User: The target is a CRP/FNR family cyclic AMP-dependent transcriptional regulator from Betaproteobacteria: MPNAASDCPSLDDAPLSTSLKKLAQRGQATRYAKGAVLITEGDVGDTLYLLLSGRLKVYGSSASQDREVVYGHCEPGDYVGEMGLDGGARSASVQALEPSWCVRIGRQALLDHLREEPEFALELLTKVIRRVRSATQGLKQLALNDVYGRLRAQLQQGAKPQSDGSLWIEPARTHKDWAAEIGCSREMVSRVMKDLERGGYLVVEPQGLRLLRPLPLRW

The starting design is a 66-residue minibinder: MDEGDELDELAFRFFRYFDRLFRAELFLIRFAVDGDGDERTPSALEELWKAFEEFEEVYDELKRRQ

Structure prediction before any mutation:
Amino acid sequence: MPNAASDCPSLDDAPLSTSLKKLAQRGQATRYAKGAVLITEGDVGDTLYLLLSGRLKVYGSSASQDREVVYGHCEPGDYVGEMGLDGGARSASVQALEPSWCVRIGRQALLDHLREEPEFALELLTKVIRRVRSATQGLKQLALNDVYGRLRAQLQQGAKPQSDGSLWIEPARTHKDWAAEIGCSREMVSRVMKDLERGGYLVVEPQGLRLLRPLPLRW
Amino acid sequence: MDEGDELDELAFRFFRYFDRLFRAELFLIRFAVDGDGDERTPSALEELWKAFEEFEEVYDELKRRQ
């Protein structure tokens, strides 16, 4: 293991805020090989890992253990492991995707840092807010793509060719009607329909709906 | 499992993960308050709460599709 010490990055080389550099000085740099599991979901632990170089995956597994759900990744200047600080079990697993250097920071060192640098709590809150918002947007896009796929299938199934090359769908349906047919909220249908109309793919007419261009496979 | 069940499972697992993140952050805020925390901290807590409310809305939408 002596080879790892020669490759340890300087704290100045990592993209750390001033407060994170101070926190890192309270911890110990440790190297993890590709594939190393730093945190196992369900274990007890309160070590925070600040990533200096490399890349980590944050994930959970299904009850059957045959699927992974990736919650996100940790890039240099970011951290993982805060979810054991309240005394609870780890809520996610963390694995190195490539050779990685982390600073291991104990619970007491983190609490001491918070007392000395109280605006660091704001930095933590801001990062958590960003993570929640990013994941929410990702889930919204996944749900929207699922709605789009179902709406596309329904539109194409009911479409009849016209002499001008367009496709015609009748009877006229409200967005609420479409939402009921495909099993989603009216708001979701409205978003997809508005985007499709703005993109020139369809036009709503009093007696039905006209498809002007082939619908894209993905939205 | 169909695509709707997959999305519901994904949303539930993200919800549990973020609930644990939120609880860990509330624990840390106690120390920020005790240490004369940054005056922007209450506003950031409101933003975090709103972000969780938005997540819950997505989760509720996915549940309605069942």

Where does it sit?

Reply: Its two helices lie along a largely hydrophobic helical face of the target, from Leu122 to Asp146, and helix 1 also reaches the target's neighboring strands and loops. All structures and binding changes here are computed from modelled interfaces, not measured. Each mutant is compared with the reference, the best design so far. Residues belong to the binder unless assigned to the target.

User: Arg65, in helix 2, forms a salt bridge with target Asp146, touches target Gly183 and Cys184, and lies near the like charge of target Arg150. What is the predicted net effect of Arg65Leu?

Reply: A net loss in predicted binding. The mutant cannot be placed reliably, so its contacts are uncertain. Losing the salt bridge may cost more than relieving the repulsion gains.

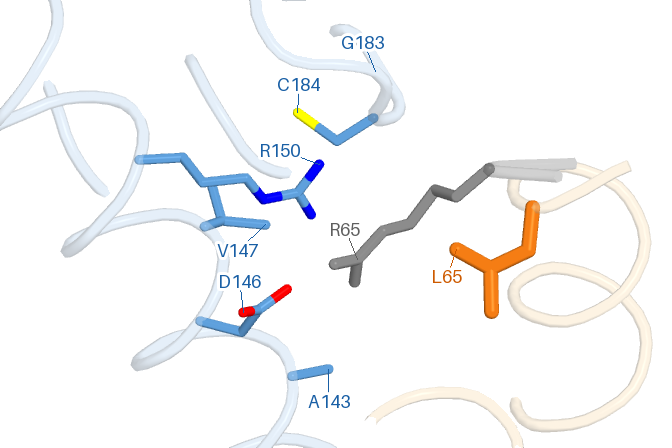
Arg65Leu laid onto the earlier pose near target Asp146 and Arg150, with the old side chain gray, the new one orange and target residues blue. Here and below, any dashes link polar atoms that lie close in one sampled model; a bond that most other predictions lack is treated as absent in the text.

User: Glu6, in helix 1, makes a salt bridge with target Arg67. Claim: Glu6Tyr is a better predicted binder than the reference. Agree or disagree?

Reply: Disagree; it is predicted to be about equal. Tyrosine rests against target Arg67, perhaps making up for the lost charge pair.

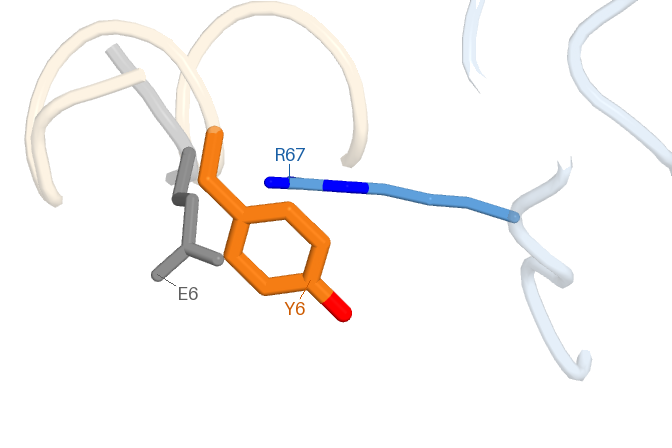
Glu6Tyr beside target Arg67.

User: Phe27, in helix 1, contacts target Leu85, Asp86 and Arg107. Is Glu6Asp + Phe27Leu expected to bind less or more avidly?

Reply: About equally, as modelled. Asp6 keeps the salt bridge, while Leu27 only grazes target Asp86. A new bridge from Glu54 to target Lys140 may offset the lost packing.

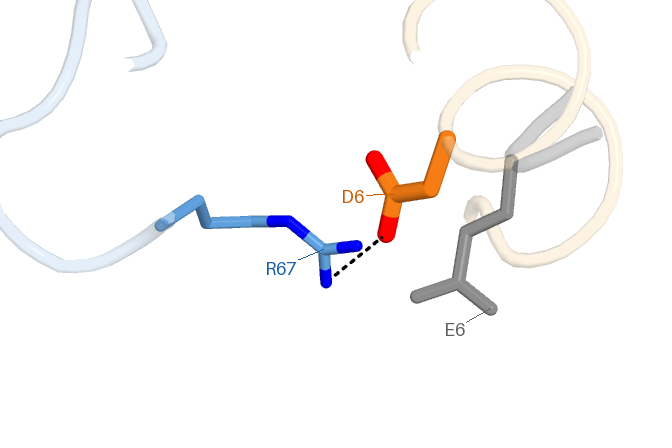
Glu6Asp beside target Arg67.

User: Tyr17, midway along helix 1, nestles among target Val58, Tyr71, Met83 and Ala92. What is the net effect of Tyr17Phe?

Reply: A large predicted loss in binding, with no trustworthy placement on the target. Only the hydroxyl is removed, which suggests that it matters, although no modelled hydrogen bond explains why.

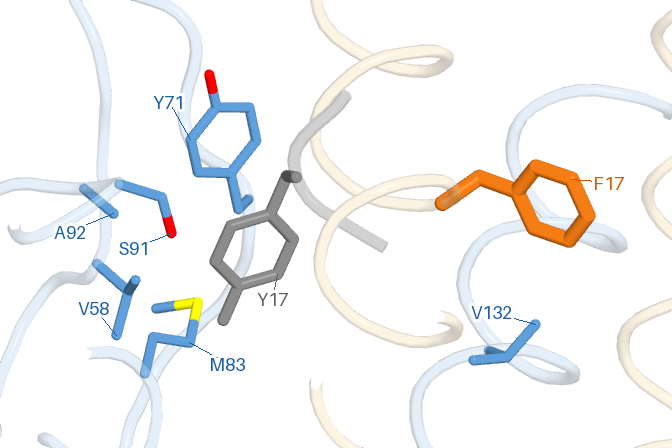
Tyr17Phe laid onto the earlier pose among target Val58, Tyr71, Met83 and Ala92.

User: Gly4, in helix 1, has no stable contact, and Leu62, in helix 2, touches target Leu139. Claim: Gly4Thr + Leu62Val improves predicted binding. Agree?

Reply: Agree, it is predicted to bind far better and becomes the reference. Thr4 brushes target Asp146, Val62 meets target Ala143, and Phe14 gains target Leu142. Replacing flexible glycine may steady the helix, or valine may fit better; their contributions cannot be separated.

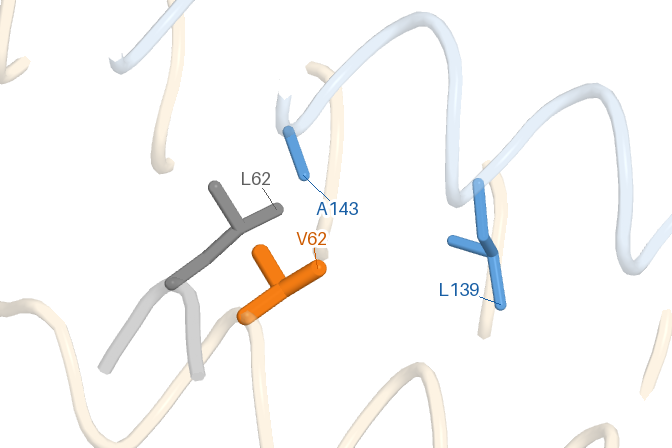
Leu62Val near target Leu139 and Ala143.

User: In this reference, Phe22 of helix 1 lies against target Arg131, Val132 and Ala135. Should Phe22Leu bind less or more avidly?

Reply: Less avidly, by prediction. Leu22 holds no lasting contact with the target, probably because it lacks the ring's reach.

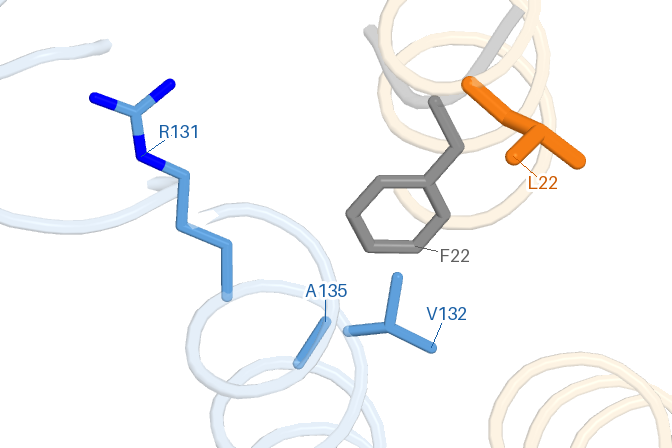
Phe22Leu near target Arg131, Val132 and Ala135.

User: What is the net effect of Phe22Met, facing the same patch?

Reply: A net loss in computed binding. Methionine also fails to settle on the target, suggesting that a flexible hydrophobic chain cannot replace the broad, rigid ring.

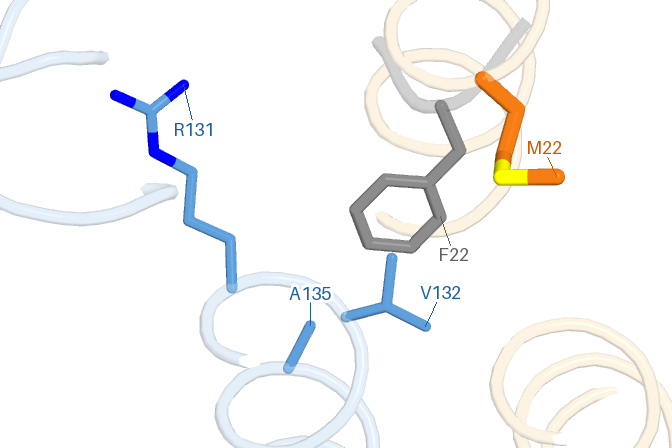
Phe22Met near target Arg131, Val132 and Ala135.

User: In helix 1, Leu7 touches target Asp146, and Phe14 covers target Ala135, Gly138, Leu139 and Leu142. Claim: Leu7Ser + Phe14Met is a better predicted binder. Agree?

Reply: Disagree; it is predicted to bind worse. Ser7 makes only glancing contacts, while Met14 gains target Tyr71 but loses target Ala135 and Leu142. Reduced hydrophobic bulk at either position could be responsible.

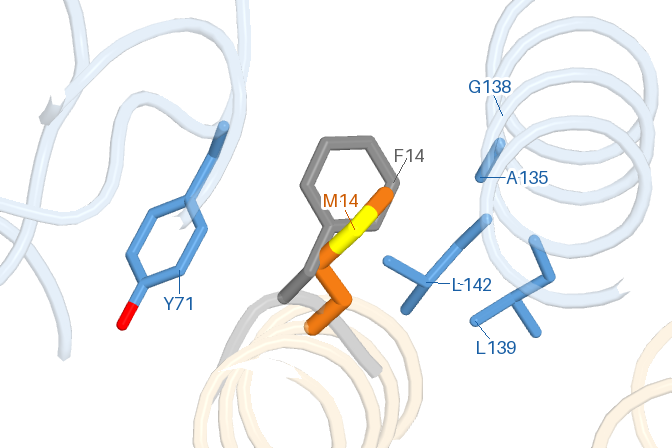
Phe14Met among target Tyr71, Ala135, Leu139 and Leu142.

User: Glu25, in helix 1, touches target Val128 and pairs with target Arg131, while lying against target Glu82. Is Glu25Thr expected to bind less or more avidly?

Reply: More avidly in the prediction, making it the new reference. Thr25 keeps target Val128, Leu21 now reaches it too, and Ile29 gains target Ala121, though a few contacts elsewhere lapse. Removing repulsion between the two glutamates plausibly outweighs losing the salt bridge.

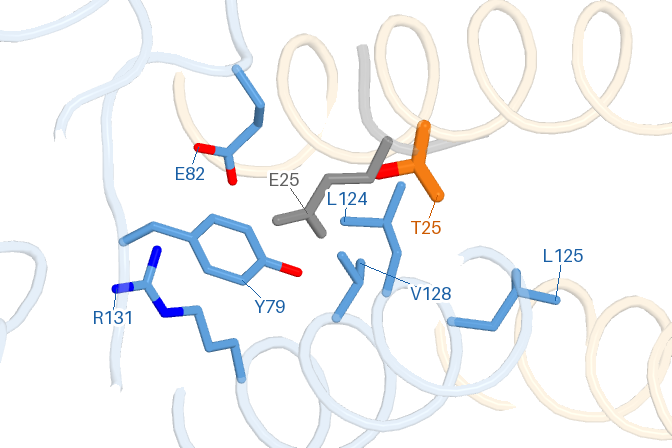
Glu25Thr near target Glu82, Val128 and Arg131.

User: Arg40, early in helix 2, leans on target Leu122. What is the net effect of Arg40Leu?

Reply: A large loss in predicted binding. Leu40 shifts to target Leu125, which hardly explains so big a drop. Arginine's length and charge may suit this spot near target Glu119.

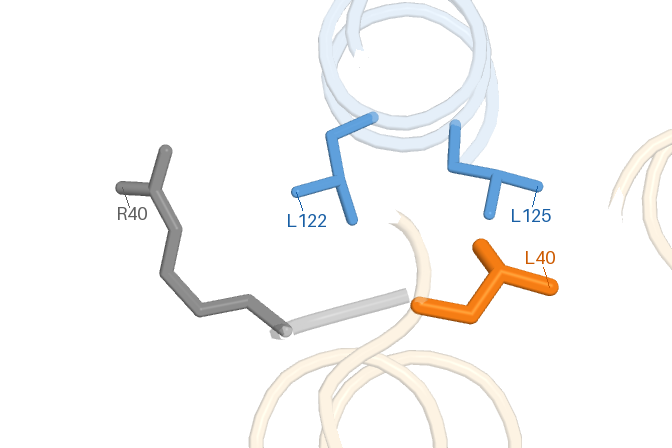
Arg40Leu near target Leu122 and Leu125.

User: Tyr17 still occupies its pocket, and Asp36, in the loop, skims target Pro118. Claim: Tyr17Phe + Asp36Gly improves predicted binding. Agree?

Reply: Disagree; it is computed to bind worse. Phe17 keeps most pocket contacts, Gly36 has no steady partner, and Phe18 loses target Arg131 and Ala135. This again fits a role for the hydroxyl, though a looser loop could contribute.

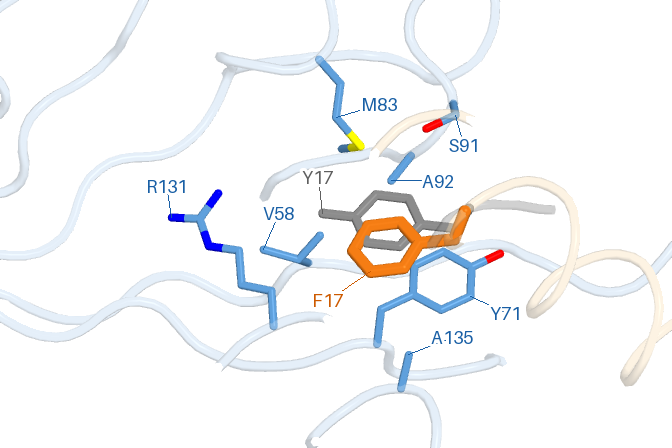
Tyr17Phe among target Val58, Tyr71, Met83 and Ala92.

User: Glu3, at the start of helix 1, has no consistent target contact. Should Glu3Pro bind less or more avidly?

Reply: About equally, by prediction. Pro3 also stays clear of the target, and a helix's first turn often tolerates proline.

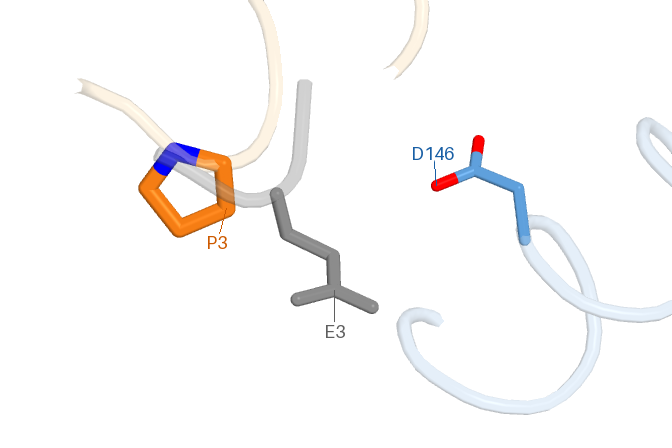
Glu3Pro with target Asp146.

User: Leu7 now rests on target Leu142 and Asp146. What is the net effect of Leu7Val?

Reply: Essentially none is predicted. Val7 retains target Leu142, and Val62 picks up target Ala143. A smaller hydrophobic side chain seems sufficient, but the reference keeps leucine.

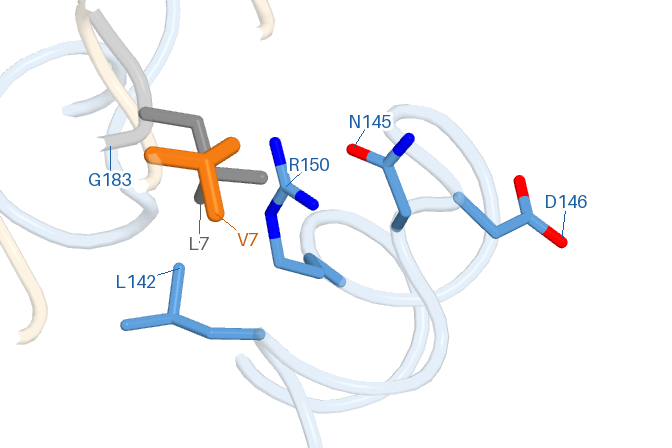
Leu7Val near target Leu142 and Asp146.

User: Phe14 now contacts target Val69, Tyr71, Ala135 and Leu139, and Arg40 contacts target Leu122. Claim: Phe14Pro + Arg40Trp is a better predicted binder. Agree?

Reply: Disagree; predicted binding is far worse. Pro14 keeps only target Tyr71, while Trp40 touches target Ala121 and Leu122. Proline probably distorts the middle of the helix, but losing Arg40 could also account for the drop.

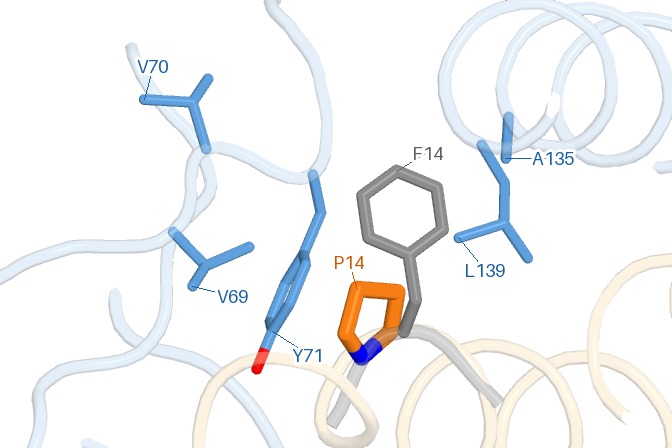
Phe14Pro near target Val69, Tyr71, Ala135 and Leu139.

User: Next to Phe14, Arg13 hydrogen-bonds to the backbone of target Ser61 and touches target Ser62 and Val69. Is Arg13Ile + Phe14Leu expected to bind less or more avidly?

Reply: About equally, as modelled. Ile13 loses that bond but packs more widely and makes a backbone hydrogen bond to target Tyr71. Leu14 retains the ring's partners, while Tyr17 loses target Val58 and Met83. The gains and losses may cancel.

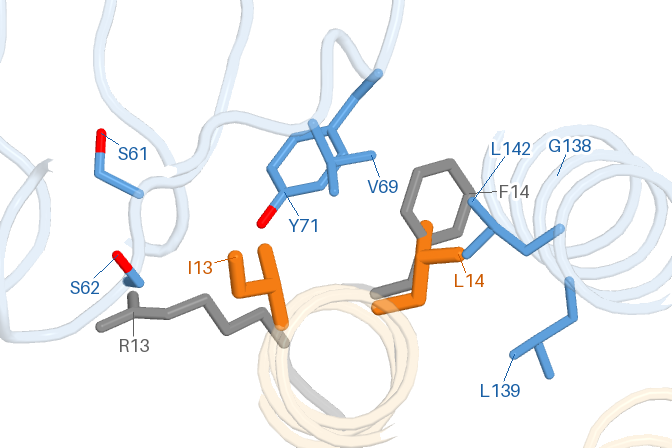
Arg13Ile + Phe14Leu near target Ser61, Val69, Tyr71 and Leu139.

User: With Leu7 against target Leu142 and Asp146, what is the net effect of Leu7Arg?

Reply: A net loss in predicted binding. Arg7 keeps both partners and adds a salt bridge to target Asp146, so local contacts do not explain it. Distant contacts change, including the loss of Leu21 against target Met83, perhaps reflecting a poorer overall fit.

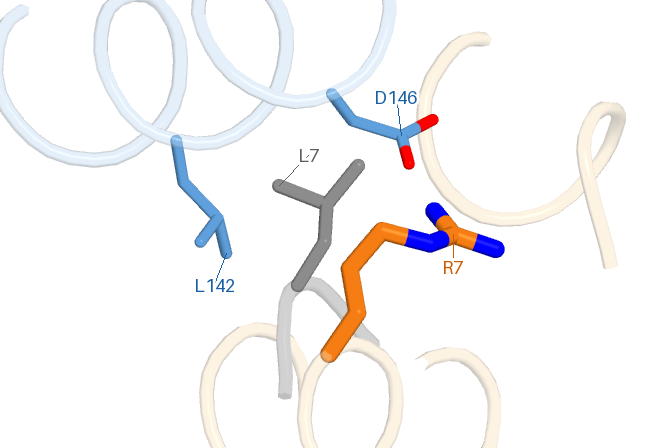
Leu7Arg beside target Leu142 and Asp146.

User: In helix 1, Thr4 just reaches target Arg150, and Glu9 brushes target Ser62 and Ala63. Claim: Thr4Trp + Glu9Phe improves predicted binding. Agree?

Reply: Disagree; the prediction is about equal. Trp4 finds no stable partner, and Phe9 lies against target Ser62 and Arg67. This polar rim probably offers aromatic rings little burial.

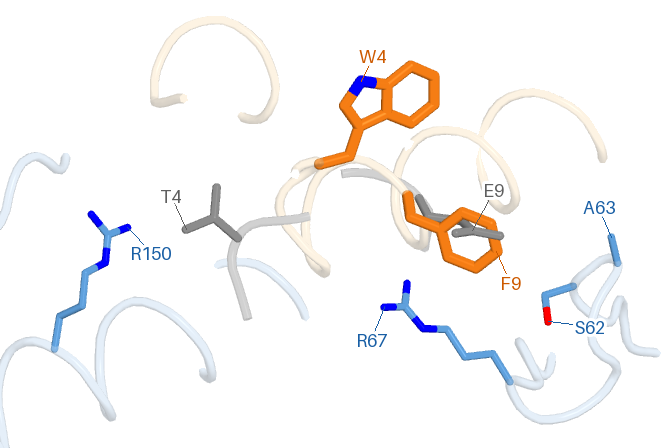
Thr4Trp + Glu9Phe with target Ser62, Ala63, Arg67 and Arg150.

User: Phe14 spans target Val69, Tyr71, Ala135 and Leu139, while Thr41, in helix 2, grazes target Leu122 and Leu125. Should Phe14Ile + Thr41Ile bind less or more avidly?

Reply: More avidly, by prediction, and it becomes the reference. Ile14 keeps only target Leu139, Ile41 settles against target Leu122, Phe18 gains target Val132, and Arg40 forms a salt bridge with target Glu119. Better packing around Ile41 may compensate for the lost ring, but neither substitution is tested alone.

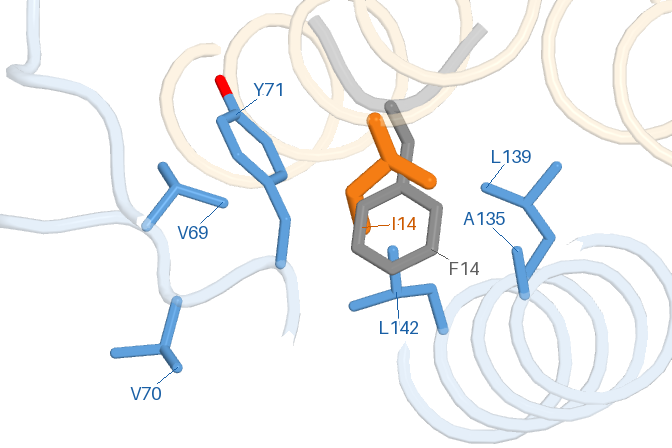
Phe14Ile near target Val69, Tyr71, Ala135 and Leu139.

User: Which design is best overall?

Reply: The one carrying Gly4Thr + Phe14Ile + Glu25Thr + Thr41Ile + Leu62Val. It is predicted to bind far better than the start, with a confidently modelled interface.

Its sequence is: MDETDELDELAFRIFRYFDRLFRATLFLIRFAVDGDGDERIPSALEELWKAFEEFEEVYDEVKRRQ

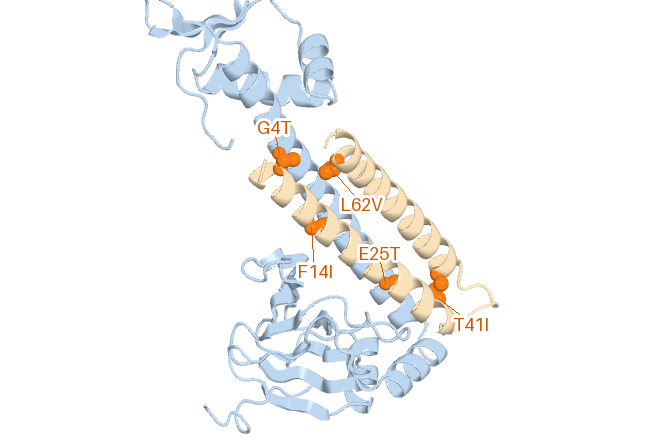
The final complex, with the target pale blue, the binder pale orange and side chains that differ from the start as orange spheres.

User: What does this target want from a binder?

Reply: The predictions favor a long hydrophobic face against the target helix, supplied by Leu7, Phe18, Leu21, Leu28 and Ile29 in helix 1, and Ile41, Leu48, Phe55 and Val58 in helix 2. They favor tyrosine at 17, in the pocket by target Tyr71 and Met83, a small neutral threonine at 25, and arginine at 40. Phenylalanine is preferred at 22, although its contacts do not persist in the final model. Around the edges, Glu6, Arg13, Arg16 and Glu47 pair with opposite charges on the target.

Position 7 accepts leucine or valine, and position 14 accepts leucine or isoleucine, at least alongside the accompanying substitutions. Thr4 and Val62 are supported only as a pair.

The predictions argue against leucine at 40 or 65, arginine at 7, an acid facing target Glu82, and probably proline in mid-helix. Extra aromatic bulk at the polar rim brings no predicted gain.